# Nanobody variants against an Arthrobacter probable phosphoglycerate mutase

Target, probable phosphoglycerate mutase: MRLFLVRHGQTPSNLLRALDTGRPGPGLTDLGLEQARALVERLSAEHLDAVYASPLLRAQLTAGPLSQARNLTATVLEGLEEIGAGALEMLNDDDSCASYGAHVIAWGLGDSLSRIEGAEDHTTFFRRFDAAVDQMARTHGPDSSVLAVSHGAAIRCWTAARVQHDGAFDVRLPLANTGIVAVEGTPGSWRLHGLL

Starting nanobody (both chains are numbered sequentially): EVQLVESGGGLVKPGGSLRLSCAASGFTVSTYLMAWFRQAPGKEREFVSAINIRGGTLYADSVKGRFTISRDNAKNSLYLQMNSLRAEDTAVYYCAAKDVVGGDRSPTYWGQGTLVTVSS

Folding the sequences together gives this model.
Amino acid sequence: MRLFLVRHGQTPSNLLRALDTGRPGPGLTDLGLEQARALVERLSAEHLDAVYASPLLRAQLTAGPLSQARNLTATVLEGLEEIGAGALEMLNDDDSCASYGAHVIAWGLGDSLSRIEGAEDHTTFFRRFDAAVDQMARTHGPDSSVLAVSHGAAIRCWTAARVQHDGAFDVRLPLANTGIVAVEGTPGSWRLHGLL
Amino acid sequence: EVQLVESGGGLVKPGGSLRLSCAASGFTVSTYLMAWFRQAPGKEREFVSAINIRGGTLYADSVKGRFTISRDNAKNSLYLQMNSLRAEDTAVYYCAAKDVVGGDRSPTYWGQGTLVTVSS
């Protein structure tokens, strides 16, 4: 299958640089809504069999314009949520943001021992995100094209750890709002198709 | 049982000041992420300020420099000092608490809210 992992559009918390990982989370800014609408054109050459979104409000709002344009109902899928910030939740100082960023990079590079106090551990994150990806793959089959709206840290971390990319993907680089990681394959055998 | 009770709301003129209080029970305020949110009529609830378990603070841009969050561990209370109040600050203000170290997806607890009206 081809799987498009999309980071949600811009939120007020992104403008504040706040580590906002809890439910339901904020909605989108005006720019975030424009970014969501722009996905329709940006993916106009791509066939989609399904659209999924994380349970967080910002992910669902980002999926809305594309799902409407394609006459698809966006499915809310548990497990696509952002990596929890724990004790760093709702902070925006440089040290807190750097600690969260280093944590995400560590997991993406295989350091399963990195922890943020009060946050989910490596096993819990990968179990839930892998389960969500596996469910999409079982539901739609190997010749399908599926899009899922998720979150910057979760997409980067999962892609770094699970996708064969031959150095074309760098977990240390940020994923822009509505940035897309496209992968192809099946569970256990994902390859990077593109960064859009 | 976690409970949050806001007080200190009222009617104030533009440019005035108010101090909101939130009395907490069922937990220690220094062990939770503590926050203020507000909701104006017809609008979504929006973030105002937070103080985390390590004492770090965060402010929405619309209130930065005018509002100050603090906590008093001896009184187990959260405060919001609001200065230079504007008509756009009119809202119901909510105290919120979250156990960010107690496990995955701990719920956010909310108070009942206190009304702040900024009017001539």

All structures and binding outcomes here are computer predictions rather than measurements.

## CDR2 and the middle of CDR3

Q: Do the binder replacements N52Y and R54V in CDR2, with V100R in CDR3, strengthen or weaken the complex?

A: They are predicted to weaken it, so the starting design remains the current lead. N52 hydrogen-bonds to the backbone of target A87, and V100 rests against target G86, A87 and E89. Larger side chains may not fit there, but the variant has no reliable pose, and no single replacement can be blamed.

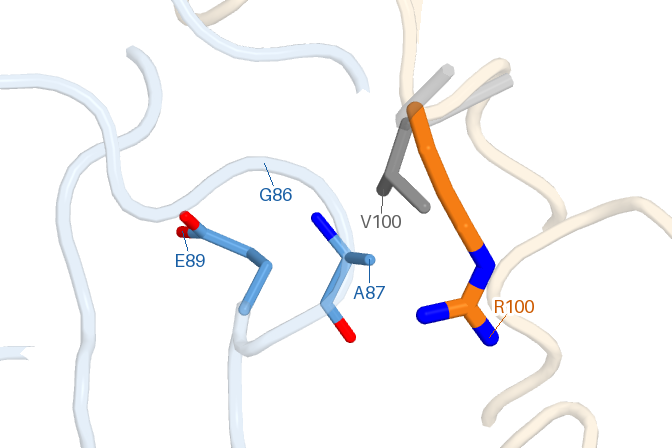
V100R overlaid on the earlier pose, with the old side chain gray, the new one orange, and target G86, A87 and E89 blue. Each close-up shows one of several predicted models, with close polar atoms joined by dashes; only those that persist from model to model count as bonds in the text.

Q: Is the combined effect of I53Y, L58W and V101R on affinity enhancing, neutral or detrimental?

A: Detrimental, by prediction, and the set is dropped. In the current lead, I53 meets target A87, L58 meets target M90 and N92, and V101 meets target E117. All three grow, so crowding is plausible, though the new contacts are uncertain.

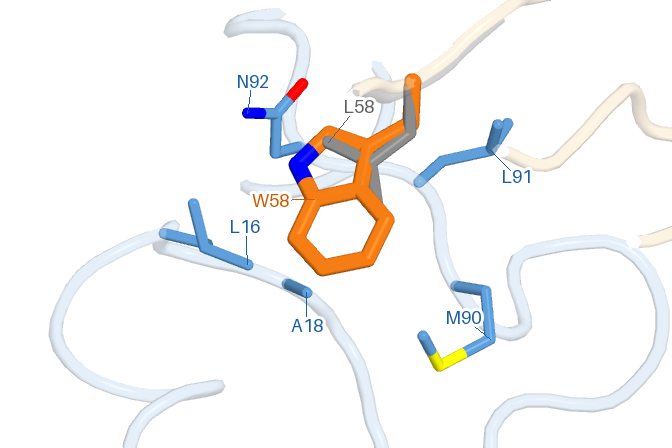
L58W overlaid on the earlier pose, beside target L16, A18, M90, L91 and N92.

Q: Would R54T alone make the binder better or worse?

A: Worse in predicted binding, so R54 stays. The arginine only grazes target A87, L88 and E117, yet the threonine variant cannot be placed reliably. Attraction to the acidic E117 may matter more than such light contact suggests.

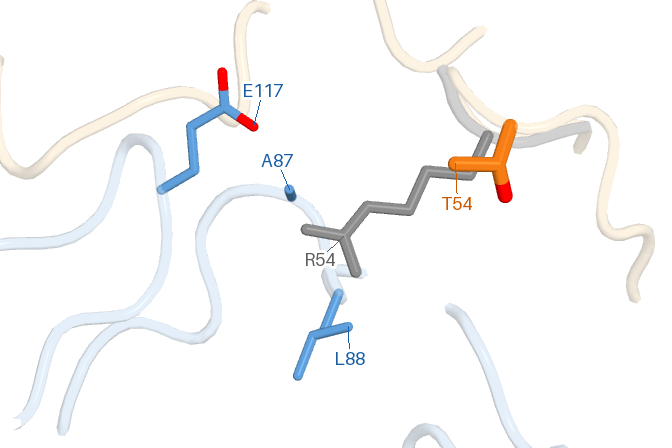
R54T overlaid on the earlier pose, near target A87, L88 and E117.

Q: What is the expected effect of V101Y on binding?

A: Essentially none is expected, and valine stays. Tyrosine keeps the contact with target E117 and also reaches target A87. This CDR3 site apparently has room for a ring without rewarding it.

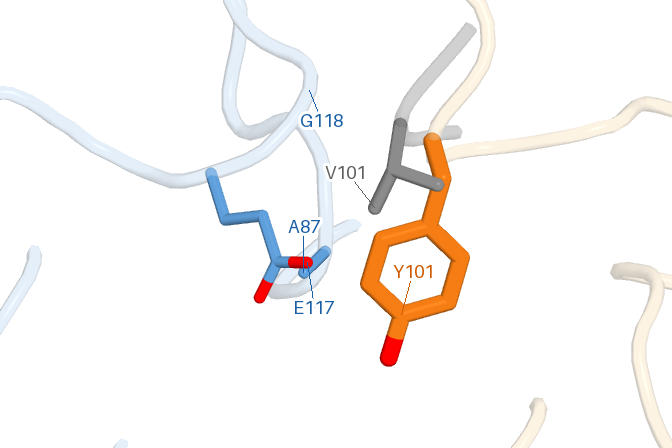
V101Y beside target A87, E117 and G118.

Q: Suppose R54L, V101T and T108Y go in together. Is that an upgrade?

A: Yes, a predicted upgrade, and this becomes the current lead. L54 brushes target L91 instead of E117, while T101 gives up packing against target E117. Y108 lightly reaches target R23 and M90, where threonine has no lasting contact. These changes do not clearly explain the gain.

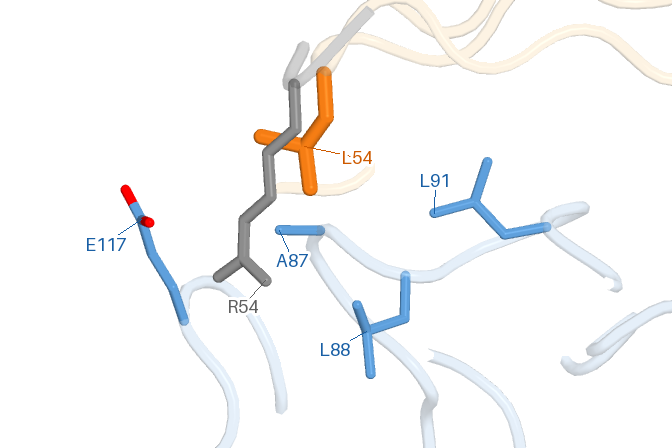
R54L among target A87, L88, L91 and E117.

## The flanks of CDR3 and neighboring loops

Q: How does the K98R variant bind compared with the current lead?

A: It is predicted to bind more tightly, and R98 is carried forward. Lysine only skims target G22, R23 and E89, whereas arginine packs against E89 and forms a salt bridge with it. Both are positive, so arginine's longer reach and broad guanidinium group probably make the difference.

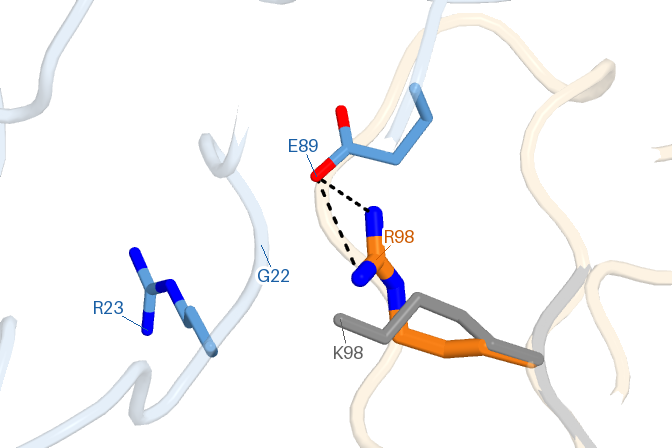
K98R with target G22, R23 and E89.

Q: Do V29I, L54F and P107D strengthen or weaken the complex?

A: They greatly weaken the modelled complex and are discarded. Beforehand, V29 in CDR1 has no steady target contact, L54 lightly touches target A87, L88 and L91, and P107 grazes target R23. These slight contacts do not explain the loss, and the variant has no dependable pose.

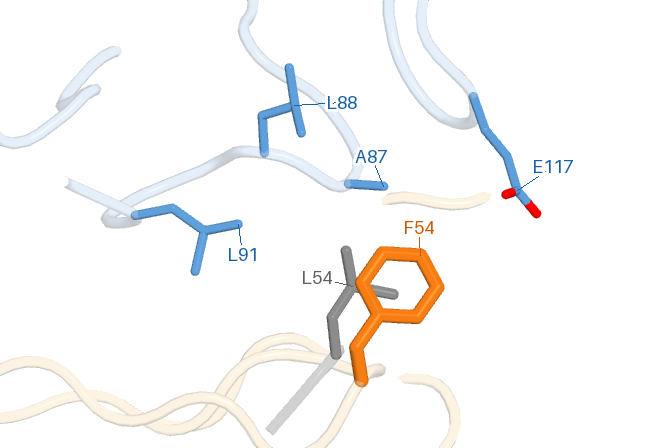
L54F near target A87, L88, L91 and E117.

Q: Are T101V, R105S and P107E together enhancing, neutral or detrimental?

A: Enhancing for predicted affinity, and all three join the current lead. V101 packs against target A87, E117 and G118, where threonine only brushes G118. S105 gives up a salt bridge to target E120 but removes a positive charge near target R128.

E107 lies against target R23 more fully than proline does. Binder S106 gains a backbone hydrogen bond with that arginine, while binder G103 loses one with target G118. Better packing and charge matching may both contribute, but this step does not separate them.

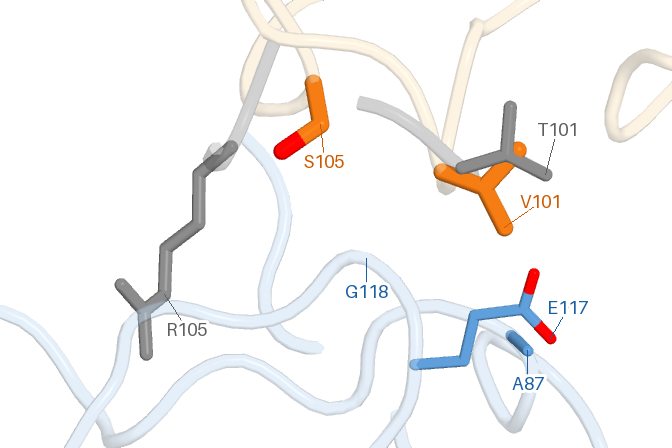
R105S and T101V, with the old binder overlaid on the new pose, near target A87, E117 and G118.

## Binder positions 54 to 58 and the CDR3 surface

Q: Would G56M make the binder better or worse?

A: Far worse in predicted binding, so glycine stays. G56 sits at the edge of target L91, and the methionine variant has no trustworthy placement. CDR2 may need glycine's small size or backbone freedom here.

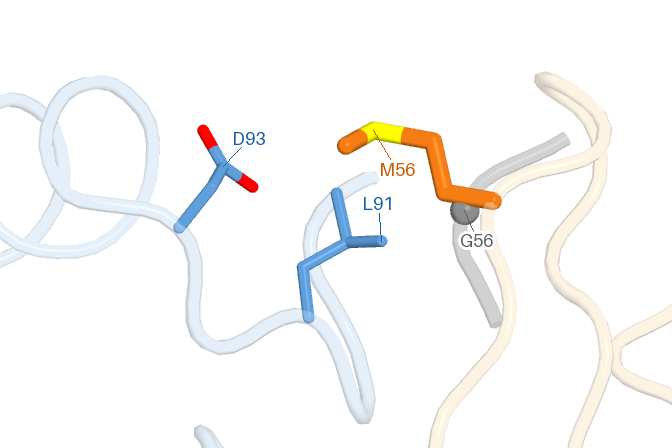
G56M overlaid on the earlier pose, beside target L91 and D93.

Q: What is the expected effect of V100L, S105M and Y108W?

A: They are expected to diminish binding sharply, and none is kept. V100 fits against target G86 and E89, while S105 and Y108 make only glancing contacts. Three larger side chains could overcrowd CDR3, although no reliable pose confirms this.

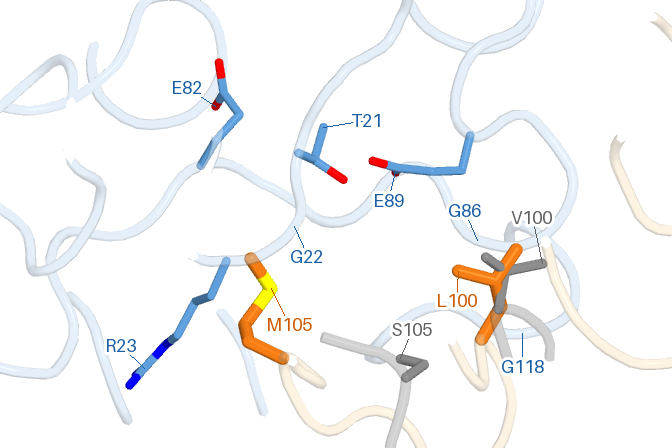
V100L and S105M with target residues including R23, G86, E89 and G118.

Q: Suppose L58N is swapped in. Is that an upgrade?

A: No, it is a large predicted downgrade, and leucine stays. L58 nestles against target L16, M90 and N92. Asparagine is similar in size but polar, so it probably suits this largely hydrophobic patch poorly. Its own contacts are unresolved.

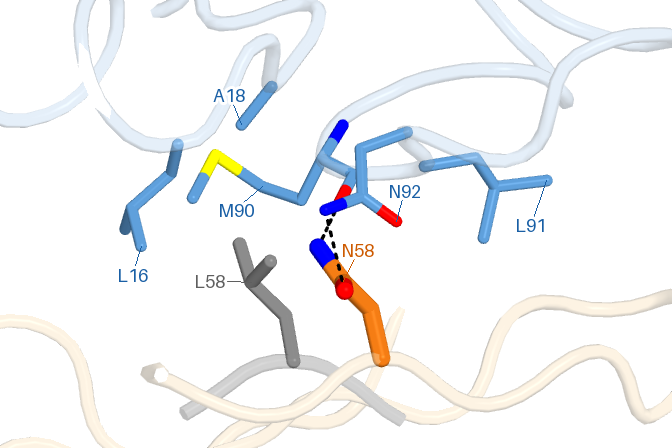
L58N beside target L16, A18, M90, L91 and N92.

Q: How does a variant with M34N, G56N and V101T bind compared with the current lead?

A: It is computed to bind far more weakly and is set aside. M34 in CDR1 has no steady target contact and may support the fold. The step also replaces the glycine beside target L91 and adds polarity against target A87, E117 and G118. Without a credible pose, any of these could be responsible.

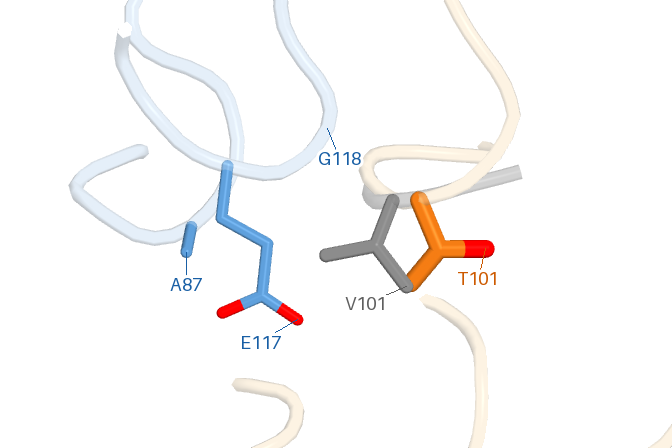
V101T with target A87, E117 and G118.

Q: Do V100A, V101T and D104G strengthen or weaken the complex?

A: They weaken it severely in the prediction, so the current lead stands. The two valines cover target G86, A87, E89, E117 and G118, while D104 has no regular partner. Reduced hydrophobic packing or a floppier CDR3 might explain this, but the new arrangement is uncertain.

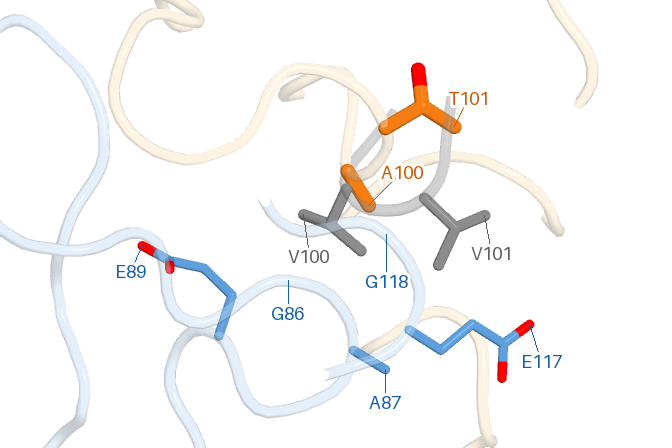
V100A and V101T beside target G86, A87, E89, E117 and G118.

Q: Is G56K enhancing, neutral or detrimental?

A: Strongly detrimental to predicted affinity, and it is not kept. Glycine lightly touches target L91, whereas lysine yields no convincing pose, even with the acidic target D93 nearby. This again suggests a limit on size or backbone shape.

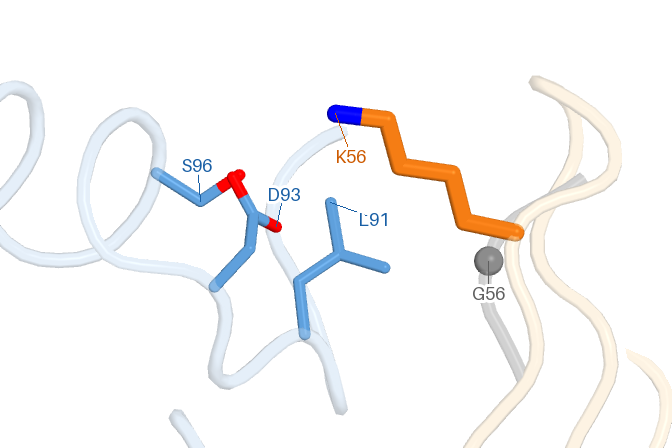
G56K near target L91, D93 and S96.

Q: Would L54Y, V101T and E107Y make the binder better or worse?

A: Far worse, according to the prediction, and all are dropped. They put a ring near target L88, a hydroxyl at valine's packing site, and a neutral residue in place of the acid against target R23. Each could be costly, but the variant's contacts cannot be established.

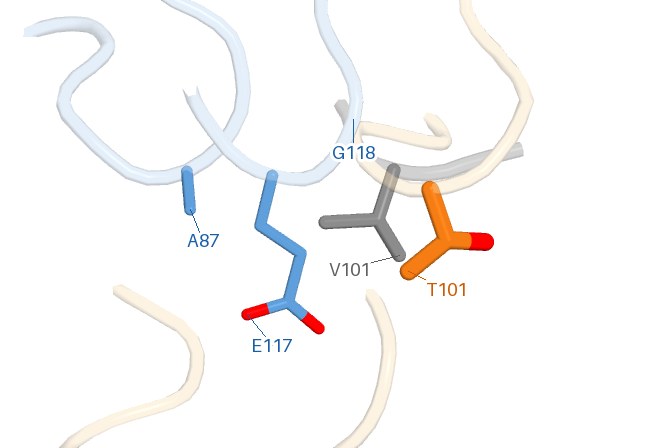
V101T next to target A87, E117 and G118.

Q: What is the expected effect of L54R?

A: It is expected to enhance binding, so the starting arginine returns to the current lead. Both side chains skim target A87 and L88, but arginine approaches target E117 instead of L91. Charge attraction would fit both this result and R54T. The earlier set containing R54L may therefore have gained despite its leucine.

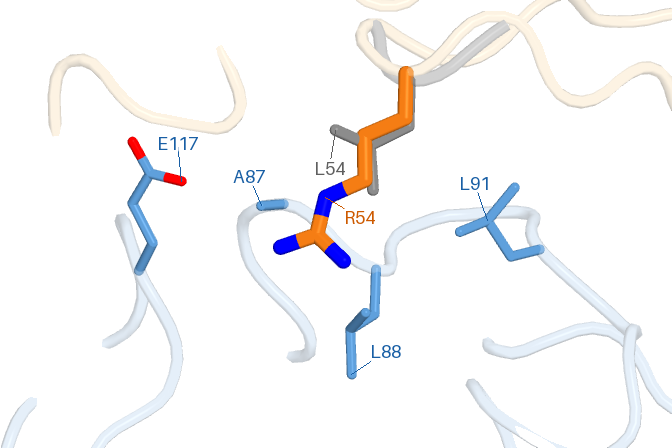
L54R among target A87, L88, L91 and E117.

Q: Suppose G56E is swapped in. Is that an upgrade?

A: No, it is a steep predicted downgrade, and glycine stays. Glutamate brings a negative charge close to target D93. Binder N52 also loses its hydrogen bond to the target E89 backbone, and binder L58 and V101 lose packing against target L16 and A87, respectively. Repulsion may contribute, but methionine and lysine also fare badly, suggesting a need for glycine itself.

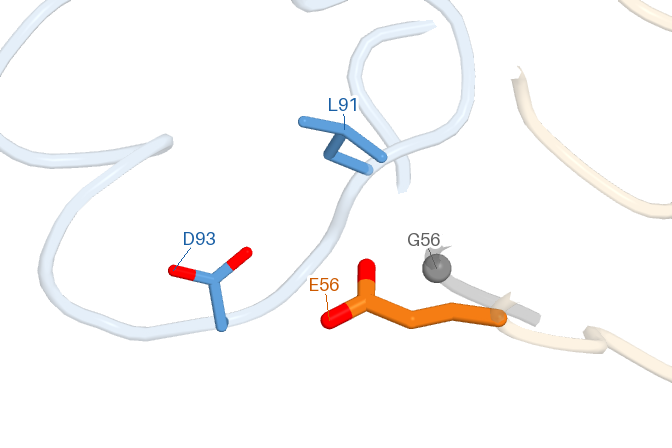
G56E beside target L91 and D93.

## The whole interface

The best design overall carries K98R, R105S, P107E and T108Y, and is predicted to bind far better than the start, with a confidently modelled interface.

Its sequence is: EVQLVESGGGLVKPGGSLRLSCAASGFTVSTYLMAWFRQAPGKEREFVSAINIRGGTLYADSVKGRFTISRDNAKNSLYLQMNSLRAEDTAVYYCAARDVVGGDSSEYYWGQGTLVTVSS

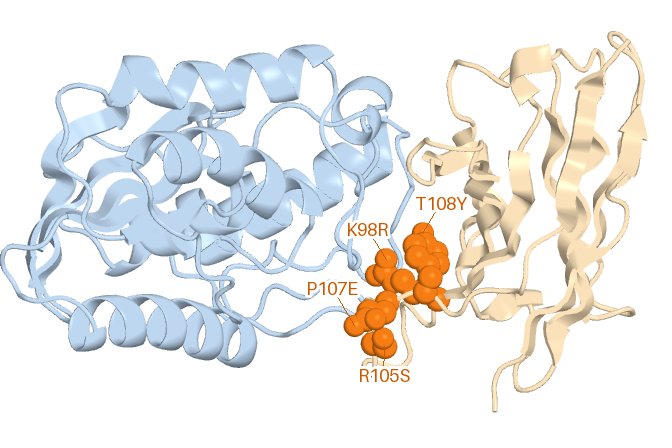
The final complex, with the target pale blue, the binder pale orange, and side chains that differ from the start as orange spheres.

The predictions favor hydrophobic binder residues L33, F47 and L58 around target M90, with binder I53 against target A87. Binder N52 supplies hydrogen bonds to the target backbone at A87 and E89. Compact valines at binder positions 100 and 101 extend the packing, although 101 also tolerates tyrosine.

For charge, they favor arginine at binder position 98, pairing with target E89, and at 54, near target E117. Binder S105 and E107 are supported only as a set with V101, an arrangement in which binder S106 and E107 engage target R23. Binder Y108 likewise has only shared evidence.

The clearest things to avoid, by these predictions, are a side chain at binder position 56, polar asparagine in place of L58, and threonine or leucine in place of R54.